The target was a pentapeptide repeat-containing protein from Streptophytina, represented by this sequence: MSGANFDNADLTEVVMSKAYAVGASFRGADFTNSVLDRVLFNEADLTGASFRNAVLSASTFNDANLTDTIFEDALIGYVDVQKLCRNTTLGEFTRLELGCK

The starting binder was an antibody Fv: VH: EVQLVESGGGLVQPGGSLRLSCVASGLSSSSGLYSWVRQAPGKGLEWVSAIDLSDGSTYYSDSVKGRFTISRDSSMNTLYLQMDSLRVEDTAVYFCARQVIRRYIGFPEFTSILPYWGQGTLVTVSS VL: QSVVTQPPSVSAAPGQKVTISCSGGSFGDGYNTVSWYQQLPGTAPKLLIYDNDQRLSGIPDRFSGSKSGTSATLDITGLQTGDEADYYCGTRGSDGVSVVFGGGTKLTVL

The predicted pose of the binder on its target:
Amino acid sequence: MSGANFDNADLTEVVMSKAYAVGASFRGADFTNSVLDRVLFNEADLTGASFRNAVLSASTFNDANLTDTIFEDALIGYVDVQKLCRNTTLGEFTRLELGCK
Amino acid sequence: EVQLVESGGGLVQPGGSLRLSCVASGLSSSSGLYSWVRQAPGKGLEWVSAIDLSDGSTYYSDSVKGRFTISRDSSMNTLYLQMDSLRVEDTAVYFCARQVIRRYIGFPEFTSILPYWGQGTLVTVSS
Amino acid sequence: QSVVTQPPSVSAAPGQKVTISCSGGSFGDGYNTVSWYQQLPGTAPKLLIYDNDQRLSGIPDRFSGSKSGTSATLDITGLQTGDEADYYCGTRGSDGVSVVFGGGTKLTVL
Repeated sequence: MSGANFDNADLTEVVMSKAYAVGASFRGADFTNSVLDRVLFNEADLTGASFRNAVLSASTFNDANLTDTIFEDALIGYVDVQKLCRNTTLGEFTRLELGCK
Repeated sequence: EVQLVESGGGLVQPGGSLRLSCVASGLSSSSGLYSWVRQAPGKGLEWVSAIDLSDGSTYYSDSVKGRFTISRDSSMNTLYLQMDSLRVEDTAVYFCARQVIRRYIGFPEFTSILPYWGQGTLVTVSS
Repeated sequence: QSVVTQPPSVSAAPGQKVTISCSGGSFGDGYNTVSWYQQLPGTAPKLLIYDNDQRLSGIPDRFSGSKSGTSATLDITGLQTGDEADYYCGTRGSDGVSVVFGGGTKLTVL
């Protein structure tokens, strides 16, 4: 799925463990209740995407665009949260809710 | 954007009942931790109860356990606090608030972080 | 049940600094963080500081928090008359789910 366009896709409840999504576009995509462990979202455009209630263990977001991305109730490992927090596009209240340092 | 508006406060006699409502704009029907915090006149803040909308779990302070019931109506984005067996010491302004819970895999972590508050509704318990 | 202690009042002149302390509770377990709230007269509390020292956007940098050992502090510099309010610290209760607030500190700007 690398480099593909999934803008505004309904990806609710999908299971995409170990997916290679580097540089893909997911603007406004809905991942609510999905299982997304070990997914590489590096360099992806996730503007306005929702990971509400998603499982995100060991997934990476290096250089992704996380503008307006929703992580409410997402399940993320503690170490992975701190890696996610290095992304400067992450919103302030998302940082607060995730526990960014 | 979350906005919280409480209602249902009023005057009630000891032993009576009252139900408070909190209407939330931006409230998801399936996510978030929301709480009630009260403040007796001239006194400090006291956490009362919380509900985890992700799994429906409810939590109560020892001072209200067994007398108060927190619940929700997901179709109306409304939270309730049913208060039974009211006592004079329950007199307070009751605030609805968003409480942060951090869902680390293997250990959810409750916090003392309440970034959004309603303006409160007054409950007076007096004979 | 943990008691969280704050001084009942503090005061200083405009332009000066005050420090509001917060102690007790489960501060010493290392995982418990402190939040700070401002309550202006007749209004709901407003979150100022979370996770000991993280200031919300829109809160002036003259407000700062810290935690050391079993104690936490809120510092307010460059005091203004609009800072007159009650200030509360809050921490997670020993039951792991509740919030325990300090008794509150009334700030008067003289």

Binder residues carry the prefix H: (heavy) or L: (light), target residues carry none, and numbering is sequential along each chain. All structures and binding effects were computed, not measured, and may be mistaken.

The site combined helical hydrophobic side chains (Tyr78, Val81, Phe93, Leu96), charged residues (Arg52, Glu72, Asp73, Glu97) and accessible backbone at Ile76 and around Leu98. CDR-H3 supplied most of the starting contacts. Each round was compared with the parent, the best design up to that point.

## Round 1

Predicted affinity following H:R102P + H:F107I fell sharply. In the parent, H:Arg102 hydrogen-bonded to the Leu96 backbone and lay against Leu98 and Gly99, while H:Phe107 grazed Tyr78. The variant could not be placed reliably. Proline donates no hydrogen bond and restricts the backbone, either of which may have unsettled CDR-H3.

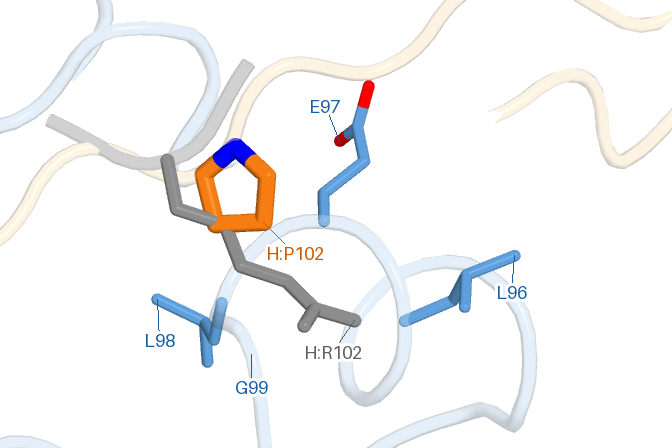
H:R102P beside Leu96 to Gly99, with the old side chain gray, the new one orange and target residues blue. In every panel, a dashed line is a polar contact in that particular model; the text follows the consensus of the predictions, so the two can differ.

## Round 2

When H:R102Y + H:Y104W + H:I105L was applied, modelled binding weakened greatly. H:Tyr104 had rested on Tyr78 and Val81 and bonded to the Leu98 backbone, while H:Ile105 had paired its backbone with that of Ile76. No dependable complex emerged, so the effects of a larger ring, altered branching and the missing arginine were inseparable.

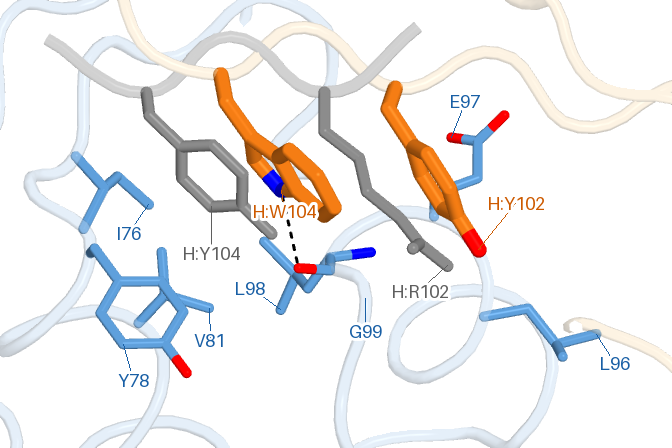
H:Y104W and H:R102Y near Tyr78, Val81 and Leu96 to Gly99.

## Round 3

The computed result for H:R102L + H:Y104W was much weaker binding, again with an uncertain placement. Keeping H:Ile105 was therefore not enough. Leucine lacks arginine's polar tip, and tryptophan may have fitted poorly between Tyr78 and Val81.

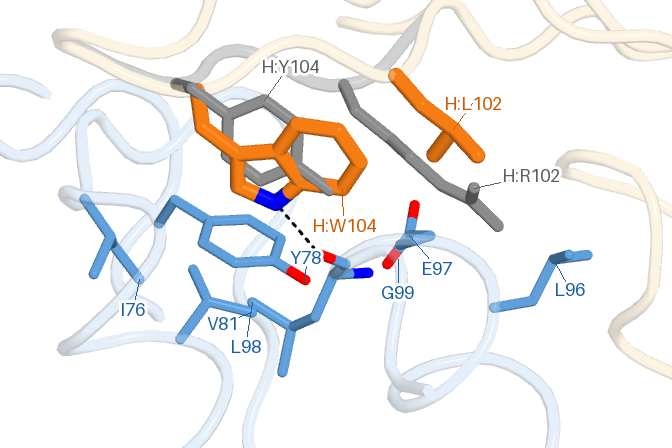
H:Y104W and H:R102L near Tyr78, Val81 and Leu96 to Gly99.

## Round 4

The H:R102Q + H:I105S + H:Y116V variant was expected to bind far less tightly than the parent. Its position on the target was unresolved. All three side chains shrank, plausibly sacrificing the reach of H:Arg102, the packing of H:Ile105 along Leu75 to Gly77, and the aromatic contact of H:Tyr116 with Phe93.

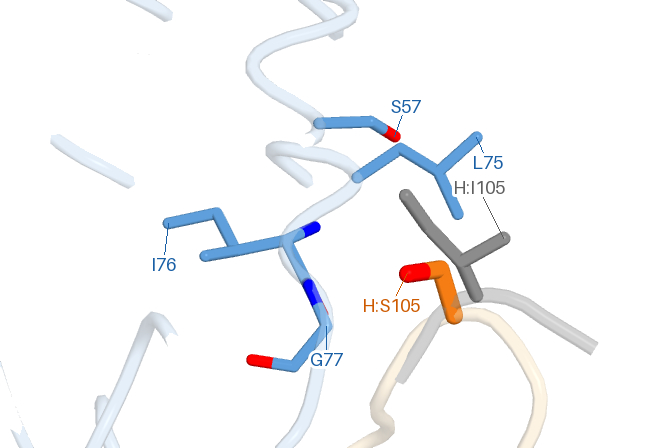
H:I105S beside Ser57, Leu75, Ile76 and Gly77.

## Round 5

Predicted affinity following H:S28T + H:D52Y increased, and this variant became the parent. H:Asp52 in CDR-H2 had made no lasting contact, whereas H:Tyr52 lay against Asp73. Replacing a carboxylate with a neutral ring near an acidic patch probably helped, although neither swap was tested alone. H:Arg102 also gained a hydrogen bond to the Glu97 backbone. The losses included the contact of H:Ser28 with Arg52 and the salt bridge from H:Arg103 to Asp73.

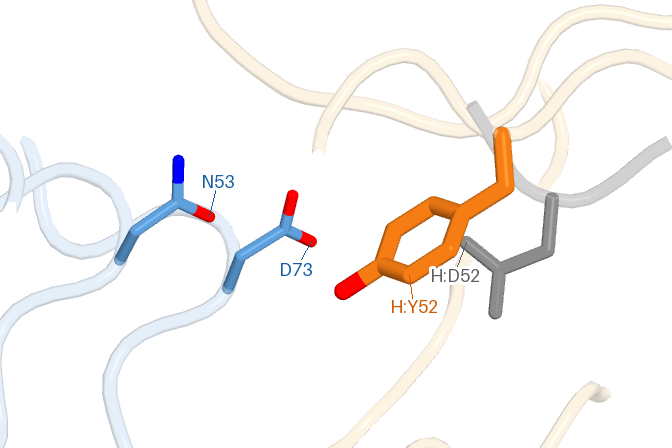
H:D52Y beside Asn53 and Asp73.

## Round 6

With H:R98V + H:V100L applied, modelled binding weakened greatly. H:Val98 still met Phe93, and H:Leu100 added Phe93 to its neighbors Leu96 and Glu97. However, the binder shifted, and H:Arg102 and H:Tyr104 lost their respective bonds to the Glu97 and Leu98 backbone. Extra hydrophobic contact apparently did not compensate.

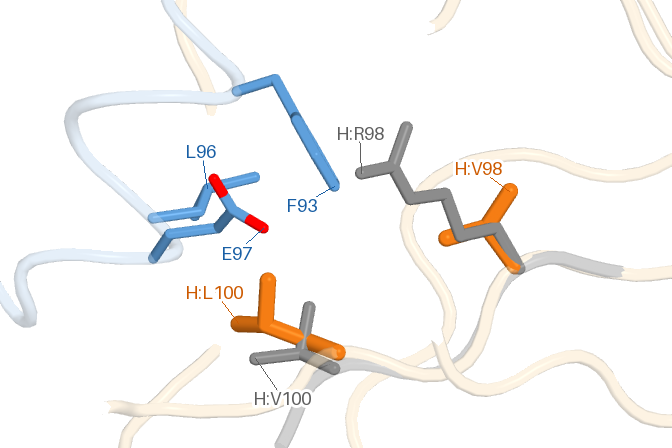
H:V100L and H:R98V near Phe93, Leu96 and Glu97, with the old binder laid onto the new pose.

## Round 7

For H:R103Y + L:Y50V, the computation gave weaker binding. H:Arg103 had touched Leu75, whereas the tyrosine lay against Glu72 and Asp73, with no positive charge to complement them. The framework residue L:Val50 still reached Leu96. The cost may also have been indirect, since H:Arg102 lost its Glu97 backbone bond and H:Tyr104 left Val81.

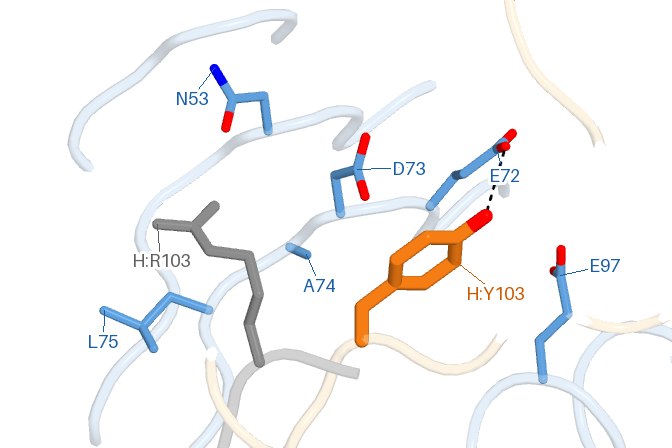
H:R103Y near Glu72, Asp73 and Leu75.

## Round 8

The H:D55S + H:R103K + H:E109M variant was predicted to bind more tightly than the parent and replaced it. H:Ser55, like the aspartate, had no stable partner, H:Lys103 only brushed Leu75, and H:Met109 came just within reach of Tyr78. Elsewhere, L:Leu56 gained contact with Leu96. These small changes did not clearly explain the gain, although removing two carboxylates may have eased repulsion from the acidic site.

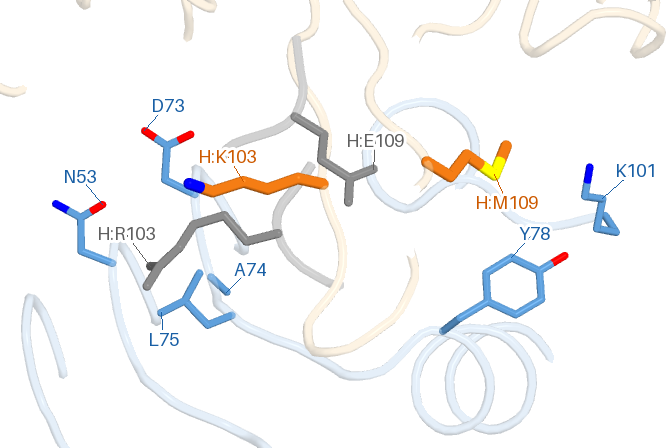
H:R103K and H:E109M with Asp73, Leu75, Tyr78 and Lys101.

## Round 9

Predicted affinity following H:S31A + H:F107D + H:Y116H dropped steeply. The three positions kept their respective partners, Ile70, Tyr78 and Phe93, but aspartate put a charge where a phenyl ring had met Tyr78, probably an unfavorable exchange. CDR-H2 also loosened, as H:Tyr52 left Asp73 and H:Ser54 lost its hydrogen bond to Arg52.

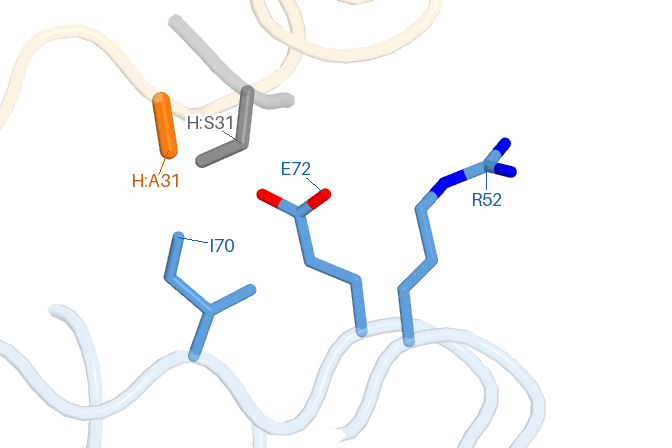
H:S31A beside Arg52, Ile70 and Glu72.

## Round 10

When H:R98W + L:L56Y was introduced, computed binding became much weaker. Tryptophan preserved contact with Phe93 but could not reproduce the salt bridge from H:Arg98 to Glu97, and L:Tyr56 remained on Leu96. More heavy-chain residues gathered around Phe93 while CDR-H2 lost its bonds to Asp73 and Arg52, again suggesting that packing there was a poor substitute for polar contacts.

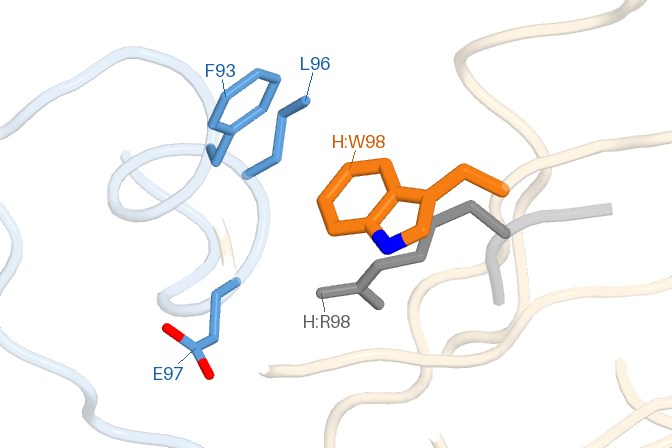
H:R98W beside Phe93, Leu96 and Glu97.

## Round 11

The calculation for H:I105R + L:D53E + L:L56I indicated weaker binding. H:Arg105 retained the backbone pairing with Ile76 and hydrogen-bonded to Ser57, but gave up isoleucine's packing against Ser57, Leu75 and Ile76. The light-chain swaps left their contacts unchanged, making that lost packing the likeliest cause.

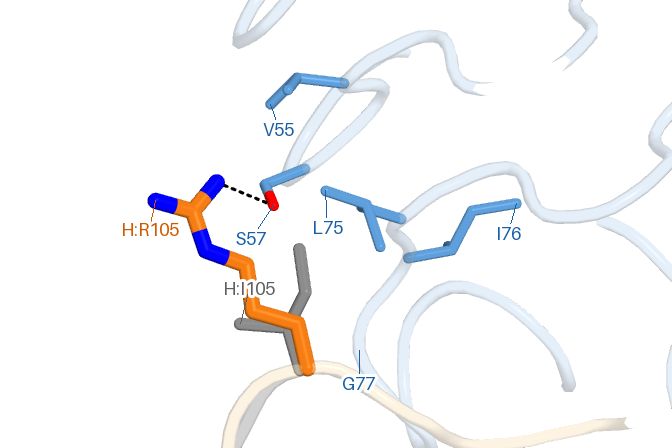
H:I105R beside Ser57, Leu75 and Ile76.

## Round 12

The H:S54P + H:Y104N variant was expected to bind far less tightly than the parent. Proline removed the hydrogen bonds from H:Ser54 to Arg52 and Glu72. H:Asn104 merely skimmed Leu75, where tyrosine had covered Gly77, Tyr78 and Val81 and bonded to the Leu98 backbone. Either loss could have dominated.

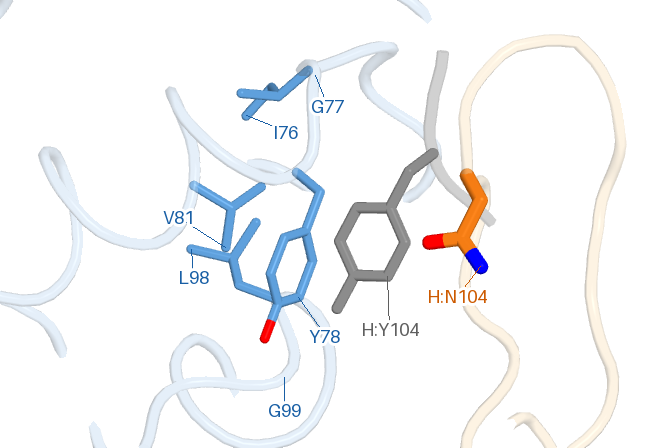
H:Y104N near Gly77, Tyr78, Val81 and Leu98.

## Round 13

Modelled affinity following H:Y104R + L:Y50L + L:L56F decreased greatly. H:Arg104 bonded to the Gly99 backbone but reproduced none of the ring's packing. L:Phe56 stayed on Leu96, which L:Leu50 scarcely reached. The binder moved and the salt bridge from H:Arg98 to Glu97 broke, suggesting that one or both tyrosines had helped set its orientation.

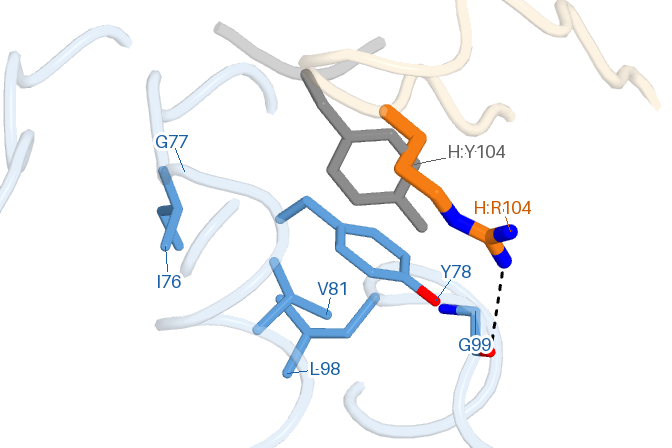
H:Y104R near Tyr78, Val81, Leu98 and Gly99.

## Round 14

When H:G32Y + H:R102F was applied, predicted binding weakened severely, and no trustworthy arrangement was found. The backbone of H:Gly32 had bonded to Glu72, where a bulky ring may not have fitted. Phenylalanine, in turn, had no side-chain donor to offer the backbone of Leu96 and Glu97.

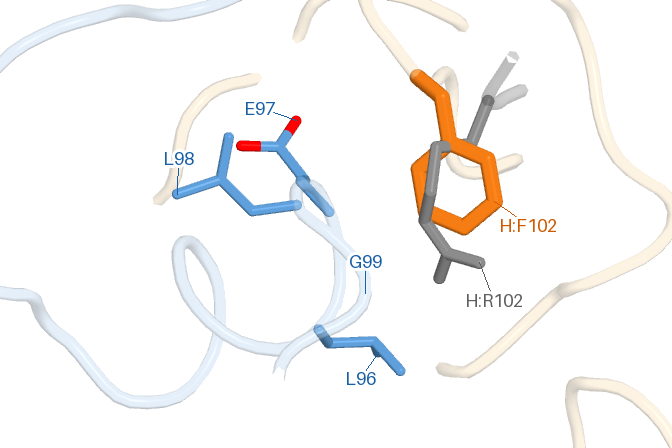
H:R102F beside Leu96 to Gly99, with the variant laid onto the earlier design's pose.

## Round 15

The computed outcome of H:S31K + H:Y104H + L:Y50R was much weaker binding. H:His104 kept Val81 and the Leu98 backbone bond but lost Gly77 and Tyr78, perhaps because its ring was too small. H:Lys31 stayed on Ile70, and L:Arg50 added a bond to the Cys100 backbone. Meanwhile H:Gly32 lost its bond to Glu72, and H:Tyr52 its packing against Glu72 and Asp73.

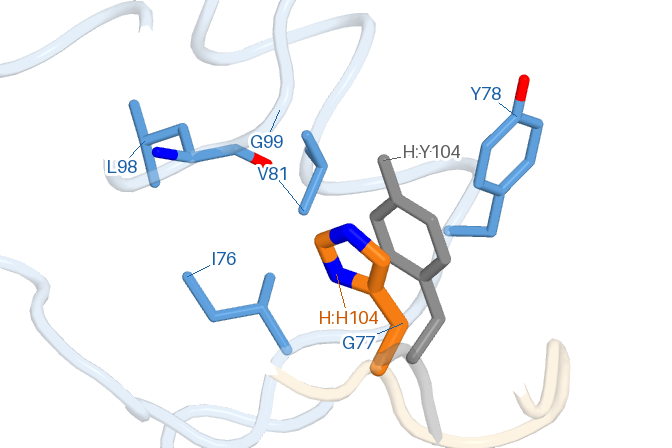
H:Y104H near Gly77, Tyr78, Val81 and Leu98.

## Round 16

The H:S54D + H:R98K + H:R102Y variant was predicted to bind far less tightly than the parent. H:Asp54 formed a salt bridge with Arg52, and H:Lys98 paired with Glu72 instead of Glu97. H:Tyr102, however, touched only Gly99. The new charge pairs apparently could not offset the lost backbone bonds to Leu96 and Glu97 and the lost packing of H:Tyr52.

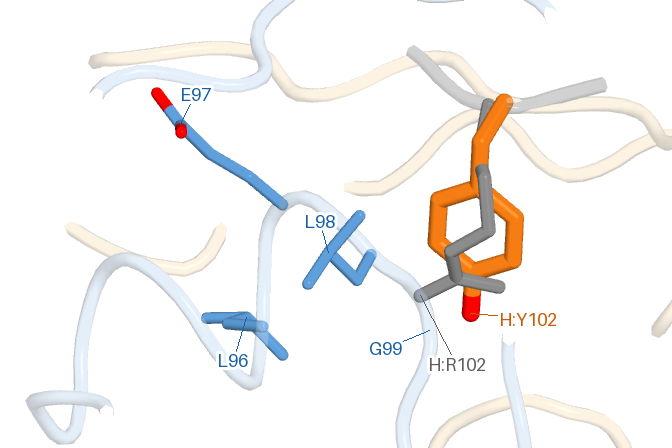
H:R102Y beside Leu96 to Gly99.

## The resulting design

The best design came from round 8 and carried H:S28T + H:D52Y + H:D55S + H:R103K + H:E109M. Its predicted binding was far better than that of the starting Fv.

Its sequence was: VH: EVQLVESGGGLVQPGGSLRLSCVASGLTSSSGLYSWVRQAPGKGLEWVSAIYLSSGSTYYSDSVKGRFTISRDSSMNTLYLQMDSLRVEDTAVYFCARQVIRKYIGFPMFTSILPYWGQGTLVTVSS VL: QSVVTQPPSVSAAPGQKVTISCSGGSFGDGYNTVSWYQQLPGTAPKLLIYDNDQRLSGIPDRFSGSKSGTSATLDITGLQTGDEADYYCGTRGSDGVSVVFGGGTKLTVL

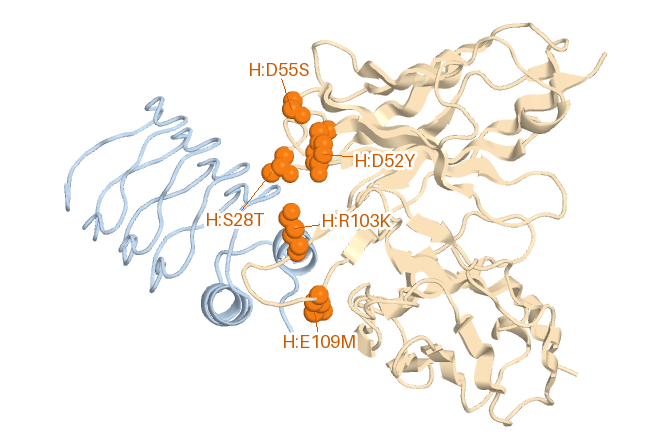
The final complex, with the target pale blue, the binder pale orange and side chains that differ from the start as orange spheres.

The predictions favored a binder anchored by CDR-H3, although every round combined swaps, so individual preferences remained inferences. H:Arg102 offered a long hydrogen-bond donor to the Leu96 and Glu97 backbone, and H:Arg98 a positive charge to Glu97. H:Tyr104 provided a ring for Tyr78 and Val81 together with a bond to Leu98, and H:Ile105 a branched hydrophobic side chain for Leu75 and Ile76. Around this core, the models favored aromatic or aliphatic cover for Tyr78 (H:Phe107), Phe93 (H:Tyr116) and Leu96 (L:Tyr50, L:Leu56), and neutral hydrogen-bonding residues (H:Gly32, H:Tyr52, H:Ser54) facing Arg52, Glu72 and Asp73.

Both predicted gains accompanied the removal of acidic side chains at the interface margin. The predictions argued against replacing H:Arg98, H:Arg102, H:Tyr104 or H:Ile105, even with similar residues, and against trading their contacts for new salt bridges or further packing around Phe93.